# Reading the active-site face of a thioredoxin, one substitution at a time

Thioredoxins carry out redox chemistry with a pair of cysteines in a Trp-Cys-Gly-Pro-Cys motif, and the surface around that motif is a mixed one. An exposed tryptophan, Trp12, sits beside a small glycine-proline turn. Arg17 and Met18 lie on one side. On the other are acidic Asp42 and Asp46, basic Arg49, and a loop running from Ile53 to Val56 that offers both greasy side chains and exposed backbone. A binder has to cover the nonpolar parts without leaving the charged and polar groups unsatisfied.

The target is thioredoxin from an unclassified member of the Methanosarcinaceae, and the sequence may be one domain of it.

Target sequence: MSLELIDFSATWCGPCRMQKPILDELEKKYADKVNFRVVDIDELPDMARAFNIHAVPTLVVLVDGKEVSRFVGVSSKEKLETEIGKYL

The binder is a 91-residue helical miniprotein.

Starting binder sequence: SPLLDEIAELLDEIKEKLDELYRKHGSDPRMARLIRFMMLNREWLKEMYEIFRERLENGVPEDEPYEGLTAKGLIEEMKEFKEHIEKLIAQ

Co-folded model of the target and the binder:
Amino acid sequence: MSLELIDFSATWCGPCRMQKPILDELEKKYADKVNFRVVDIDELPDMARAFNIHAVPTLVVLVDGKEVSRFVGVSSKEKLETEIGKYL
Amino acid sequence: SPLLDEIAELLDEIKEKLDELYRKHGSDPRMARLIRFMMLNREWLKEMYEIFRERLENGVPEDEPYEGLTAKGLIEEMKEFKEHIEKLIAQ
């Protein structure tokens, strides 16, 4: 089973900067169990389109390559840990 | 407050640049989607302006960060955002 968290982001995105320390903390704790990936919507617009992303940041949780949930806007560590914990 | 005045001016300038970007490149669906993301970022910047203005009105020192962001830091971010938009206009 693979568990991935994709952060759809942009360099100019203020709220994305607020989200980053939360994701850094989660990555320190869960890197051996969760694959963390950042997708820049300027650099990979087709991927953002394929995932139907309309706002940044948007965090998408994938299990075995299939989306199981998403979070639009800045999301707390607790909320993200609760969701990730469903699949550990 | 000179910092709040600068933030307000940058909000207006960013709106003007996003309108210009839309006029020049908005017929391209990929650019139209990107502009929508950038318009949402501008809405967040407006919210930050209101927060800093209310804090100053309530006696919070102007250099006091809000969730790690200073008014000067916000100005720097807004200038970088405006420059990014200007580069897209020039393409």

All structures and binding effects described here were computed; nothing was measured in the laboratory.

In the starting model, helix 2 of the binder supplied most of the interface. Its Phe37 reached target residues Trp12, Ile41 and the 53–56 loop, while Arg30 formed a salt bridge with Asp46. Asn41 hydrogen-bonded to the backbone of Trp12 and Gly14, and Trp44 covered Gly14, Pro15 and Met18. From helix 3, Glu77 paired with Arg17, and Phe81 and His84 met Trp12. Each mutant below was compared with the working design, meaning the best one so far.

## 1. Arg33Tyr with Phe81Ile

The first mutant combined two substitutions, Arg33Tyr on helix 2 and Phe81Ile on helix 3, and it is predicted to bind far more weakly. In the working design, binder Arg33 lay against target Arg49 and hydrogen-bonded to the backbone of Ile53, while Phe81 rested on Trp12. The model could not place the mutant reliably, so its new contacts cannot be read. Isoleucine lacks the aromatic ring that Phe81 offered Trp12, which may have contributed, but the pair cannot be untangled here. The starting design stayed in place.

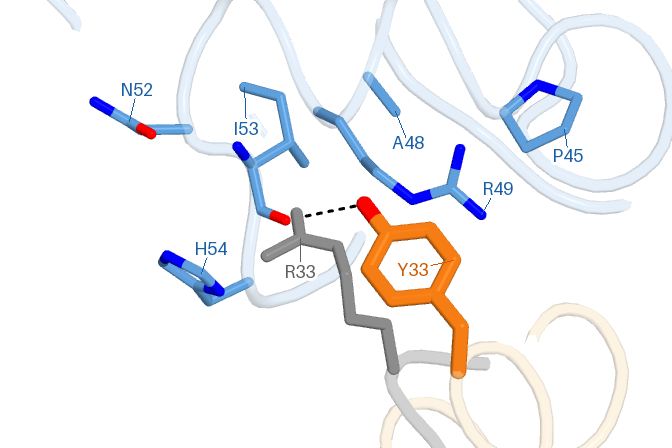
Arg33Tyr on the binder, with the old side chain in gray, the new one in orange and target residues Pro45, Ala48, Arg49, Asn52, Ile53 and His54 in blue. Dashes in these pictures mark polar contacts in a single prediction; only those that persist from model to model count as bonds in the text.

## 2. Leu34Met with Phe81Arg

Next came Leu34Met on helix 2 together with Phe81Arg on helix 3, a combination predicted to destabilize the complex by a large margin. Leu34 had covered target Ile41, and Phe81 had covered Trp12. Again the model gave no dependable placement. Exchanging an aromatic side chain for a charged one beside Trp12 is a plausible source of trouble, though Leu34Met changed at the same time. The working design was unchanged.

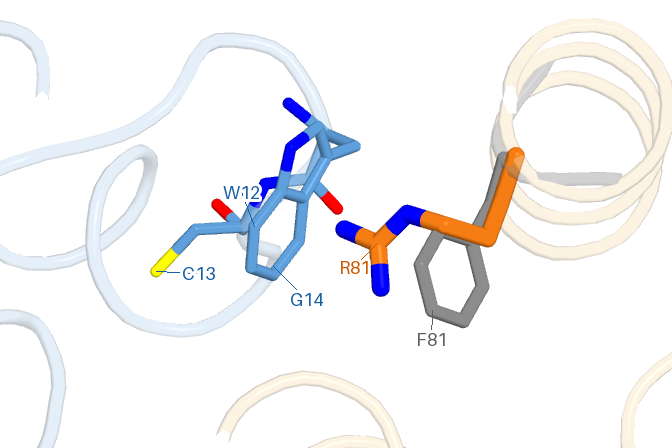
Phe81Arg, with the mutant laid onto the earlier design's pose, near target residues Trp12, Cys13 and Gly14.

## 3. Arg30Glu with Phe81Leu

This mutant paired Arg30Glu with Phe81Leu, and it too is expected to hurt binding badly. Arg30, on helix 2, had made a salt bridge with target Asp46. Glutamate reverses the charge and would set acid against acid, a likely penalty. Phe81Leu also removed the ring facing Trp12. With no trustworthy pose for the mutant, the damage cannot be divided between them, and neither substitution was kept.

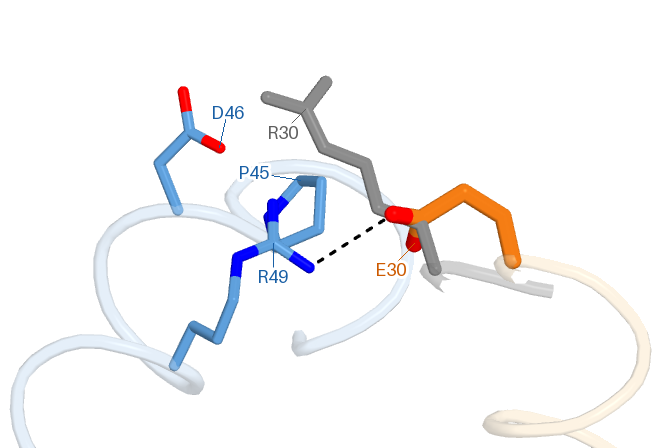
Arg30Glu on the binder, near target residues Pro45, Asp46 and Arg49.

## 4. Arg33Leu with Asn41Thr

Two helix 2 positions changed here, Arg33Leu and Asn41Thr, and the mutant is predicted to bind far more weakly. Arg33 had hydrogen-bonded to the backbone of target Ile53. Asn41 had done the same with the backbone of Trp12 and Gly14, while also touching the Trp12 side chain. Leucine cannot hydrogen-bond through its side chain, and threonine is shorter than asparagine, so lost polar contacts may be the reason. The mutant's position was too uncertain to confirm it. The working design carried on as before.

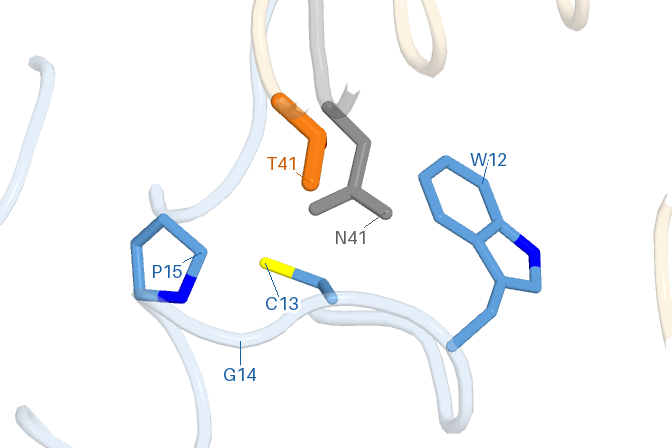
Asn41Thr on the binder, near target residues Trp12, Cys13, Gly14 and Pro15.

## 5. Phe81Leu

Phe81Leu was now made alone, and by itself it is predicted to destabilize the complex severely. Phe81 sits on helix 3 against target Trp12. Leucine is still nonpolar but has no aromatic ring, which suggests that greasiness alone does not suit this spot. The model again failed to settle on a pose, so that remains an inference. Phe81 was retained.

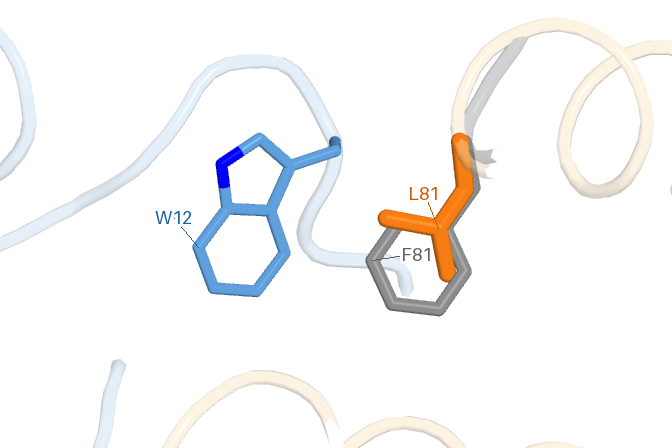
Phe81Leu, with the mutant laid onto the earlier design's pose, near target residue Trp12.

## 6. Glu77Val

Glu77Val, on helix 3, is expected to weaken binding greatly. Glu77 had both touched target Arg17 and formed a salt bridge with it. In this mutant the pose was readable: Val77 still touched Arg17, but the salt bridge was gone. A likely reason is that valine offers a charged, polar partner nothing but a nonpolar surface. Glu77 stayed in the working design.

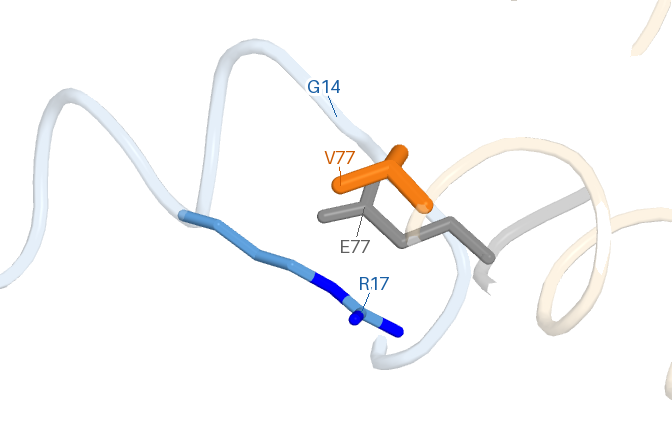
Glu77Val on the binder, near target residues Gly14 and Arg17.

## 7. Leu40Gln

With Leu40Gln, on helix 2, the complex is predicted to be more stable. Leu40 had only rested on target Ala55. Gln40 kept that contact and added a hydrogen bond to the backbone of His54, although binder Arg33 lost its own bond to the backbone of Ile53. The gain probably reflects a polar side chain meeting exposed backbone that leucine could not serve. This substitution was carried forward.

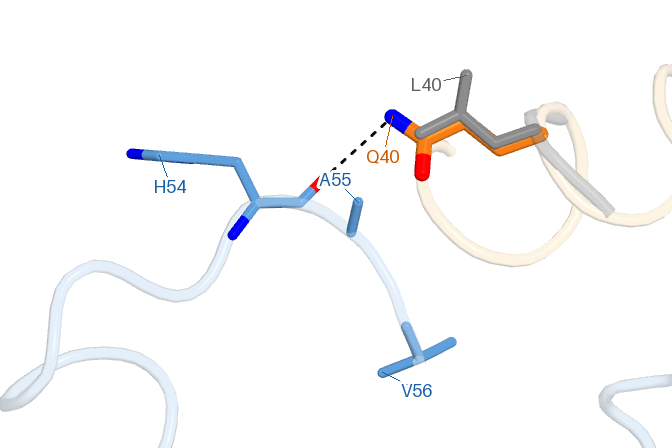
Leu40Gln on the binder, near target residues His54, Ala55 and Val56.

## 8. Gln40Arg

Gln40Arg then tested a longer, charged side chain at the same helix 2 position, and it is predicted to bind far more weakly. The contacts do not explain this. Arg40 still hydrogen-bonded to the backbone of target His54 and still touched Ala55, and Arg33 even regained its bond to the backbone of Ile53. The added positive charge may be unwelcome here, but the model shows no specific clash. Gln40 was kept.

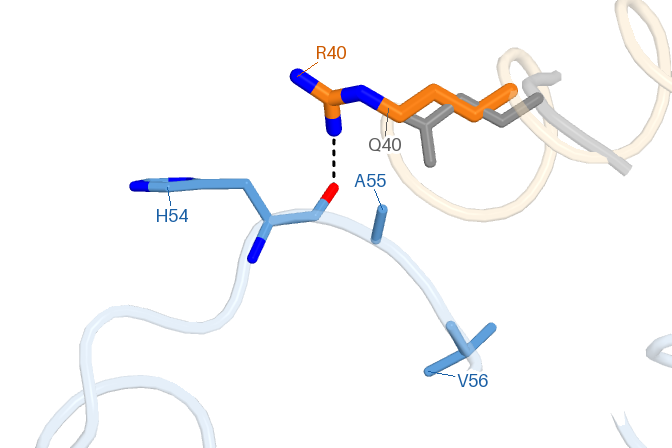
Gln40Arg on the binder, near target residues His54, Ala55 and Val56.

## 9. Leu69Phe with Glu77Gln

Leu69Phe, in the loop before helix 3, was combined with Glu77Gln on that helix, and together they are predicted to bind more tightly. Leu69 had made only slight contact with target Met18; Phe69 covered it properly, and neighboring Glu67 gained contact with Met18 as well. Gln77 gave up the salt bridge with Arg17 but still touched it. The larger aromatic surface over Met18 may account for the improvement, though the two substitutions were never separated. Both entered the working design.

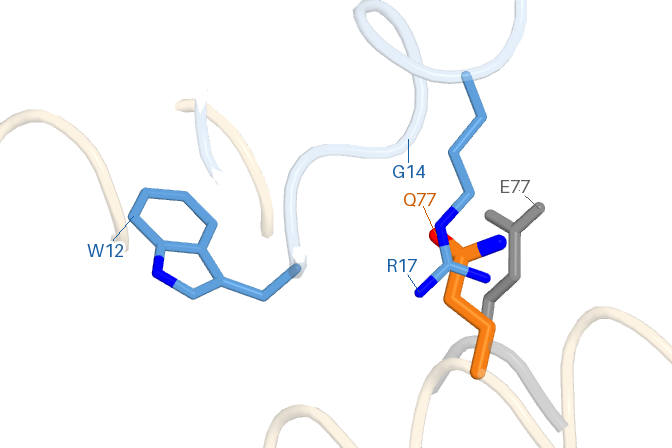
Glu77Gln on the binder, near target residues Trp12, Gly14 and Arg17.

## 10. Gln40Asp with Gln77Trp

Here Gln40Asp on helix 2 was joined by Gln77Trp on helix 3, and the mutant is expected to bind much more weakly. Trp77 spread over target Trp12, Cys13, Gly14 and Arg17, a broader contact than Gln77 had made with Arg17 alone. Asp40, however, lost the hydrogen bond to the backbone of His54 and the contact with Ala55, and Leu34 came away from Ile41. Aspartate is shorter than glutamine and charged, which may explain the loss around position 40. More surface at position 77 did not rescue the pair, and neither was adopted.

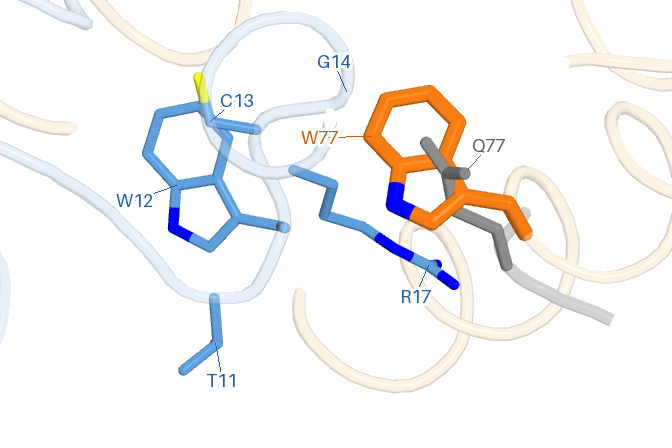
Gln77Trp on the binder, near target residues Thr11, Trp12, Cys13, Gly14 and Arg17.

## 11. Gln40Asp with Gln77Glu

Gln40Asp returned, this time with Gln77Glu, and this mutant is also predicted to destabilize the complex strongly. Glu77 restored the salt bridge with target Arg17, but the one between binder Glu80 and Arg17 disappeared. Asp40 again barely reached His54. One salt bridge seems to have been traded for another while the contacts of Gln40 were lost. The working design kept glutamine at both positions.

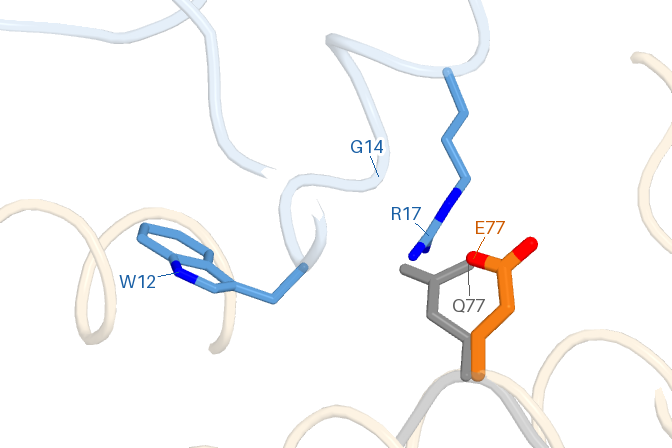
Gln77Glu on the binder, near target residues Trp12, Gly14 and Arg17.

## 12. Glu67Asp with Phe81Leu

Glu67Asp, in the loop, was paired with Phe81Leu on helix 3, and the result is predicted to be far weaker binding. Asp67 lost its contact with target Met18 and only grazed Val72 and Gly73. Leu81 did still touch Trp12, but without an aromatic ring. Elsewhere, Arg30 lost its salt bridge with Asp46, Leu34 left Ile41 and Gln40 left Ala55. Such widespread losses suggest that the binder shifted as a whole, so no single cause can be named. The mutant was dropped.

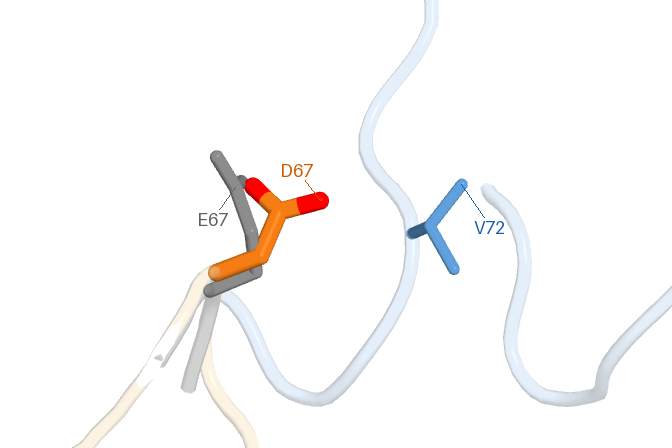
Glu67Asp, with the old binder laid onto the new pose, near target residue Val72.

## 13. Leu34Val

Leu34Val, on helix 2, is predicted to bind more weakly, though not drastically so. Leu34 had covered target Ile41 and Asp42. Val34 lost Ile41 and barely met Asp42. The simplest reading is size: valine is shorter and fills less of the space. Leu34 remained.

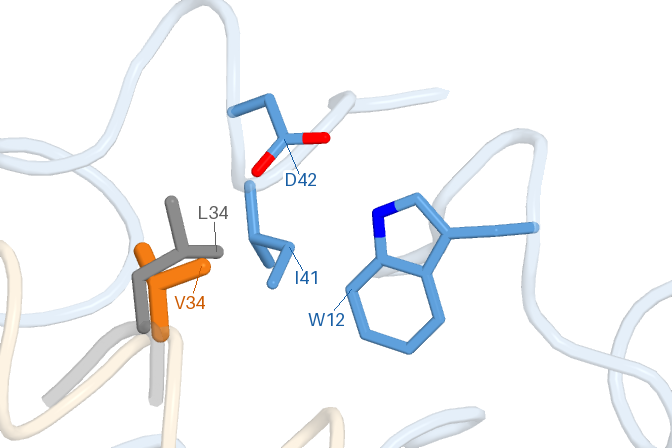
Leu34Val on the binder, near target residues Trp12, Ile41 and Asp42.

## 14. Phe37Leu

For Phe37Leu, in the middle of helix 2, the predicted stability of the complex was essentially unchanged. Phe37 had touched target Trp12, Ile41, Ile53, His54, Ala55 and Val56, whereas Leu37 kept only Ile41, His54 and Ala55. Since half the contacted residues were lost at no predicted cost, the ring at this position appears dispensable. Without a gain, the substitution was not carried forward.

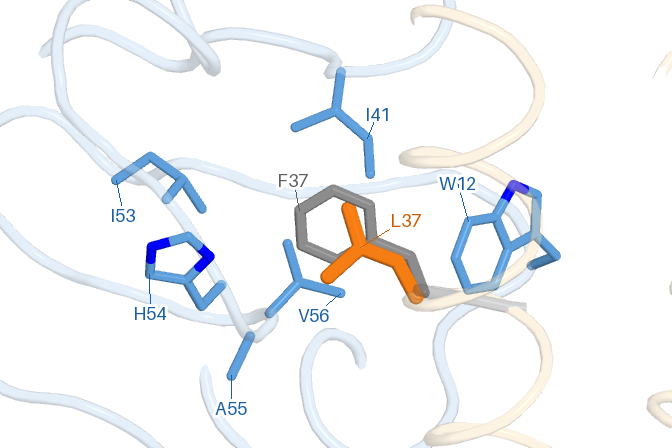
Phe37Leu on the binder, near target residues Trp12, Ile41, Ile53, His54, Ala55 and Val56.

## 15. Arg30Asn with Leu34Phe

Arg30Asn and Leu34Phe, both on helix 2, were made together, and the mutant is predicted to bind more weakly. Asn30 exchanged the salt bridge with target Asp46 for a hydrogen bond to Arg49. Phe34 left Ile41 and Asp42 and settled on Pro45. His84 gained a hydrogen bond to Trp12, while Phe37 lost Val56. Losing the opposite charge that faced Asp46 may have mattered, but the two changes cannot be separated. Arg30 and Leu34 were both kept.

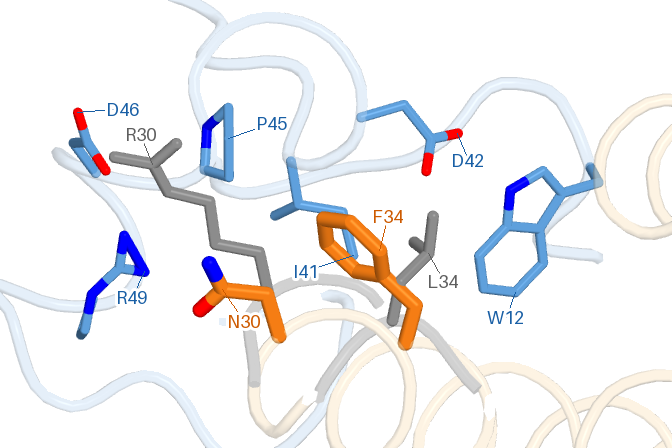
Leu34Phe and Arg30Asn on the binder, near target residues Trp12, Ile41, Asp42, Pro45, Asp46 and Arg49.

## 16. Phe37Met

Phe37Met, on helix 2, is predicted to stabilize the complex. The contacts alone do not show why. Met37 touched target Ile41, His54 and Ala55, the same three residues that Leu37 had reached. Around it, Arg33 moved from Arg49 to His54, Leu34 lost Ile41, Gln40 lost its hydrogen bond to the backbone of His54, and Arg30 came close to the like-charged Arg49. Methionine's long, flexible side chain may fit this nonpolar patch well, but that is a tentative reading. The substitution was adopted.

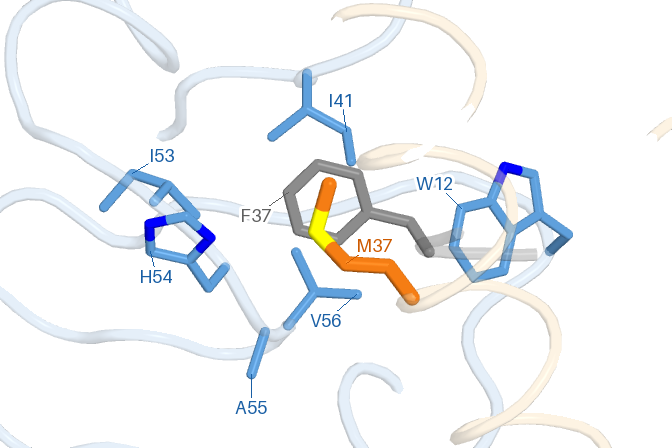
Phe37Met on the binder, near target residues Trp12, Ile41, Ile53, His54, Ala55 and Val56.

## The final design

The last mutant was the best overall. It combines Phe37Met, Leu40Gln, Leu69Phe and Glu77Gln, and it is predicted to bind far more tightly than the starting design.

Final binder sequence: SPLLDEIAELLDEIKEKLDELYRKHGSDPRMARLIRMMMQNREWLKEMYEIFRERLENGVPEDEPYEGFTAKGLIEQMKEFKEHIEKLIAQ

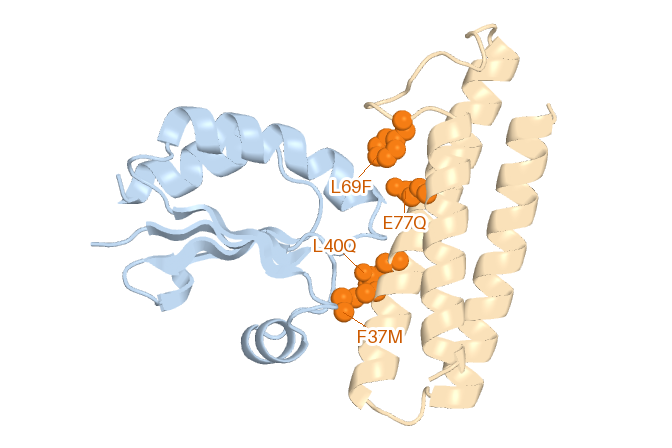
The whole final complex, with the target in pale blue, the binder in pale orange and the side chains that differ from the start as orange spheres.

## What this target wants from a binder

The predictions favor an aromatic side chain at binder position 81, facing target Trp12. Leucine failed there even when it was the only change, and isoleucine and arginine fared no better in combinations. Around target Met18, Trp44 and Phe69 supply broad nonpolar cover, although the benefit of Phe69 was seen only alongside Glu77Gln.

Near Arg17, position 77 seems to need a polar side chain: valine did badly alone, while glutamine belongs to the best design. Glutamate served the starting design, and its later failure, like tryptophan's, came with Gln40Asp. Position 40 favors uncharged glutamine beside the His54–Ala55 loop. Arginine was poor there, and aspartate appeared only in failing pairs.

On the rest of helix 2, position 34 favors leucine over the shorter valine, and position 37 favors a flexible nonpolar side chain, with methionine ahead of both phenylalanine and leucine. Keeping Arg30 opposite Asp46 and Asn41 against the backbone of Trp12 and Gly14 looks prudent, as does keeping Arg33, but those positions were changed only in combination. Above all, the predictions advise against removing the ring that faces Trp12, placing a purely nonpolar side chain against Arg17, or adding charge at position 40.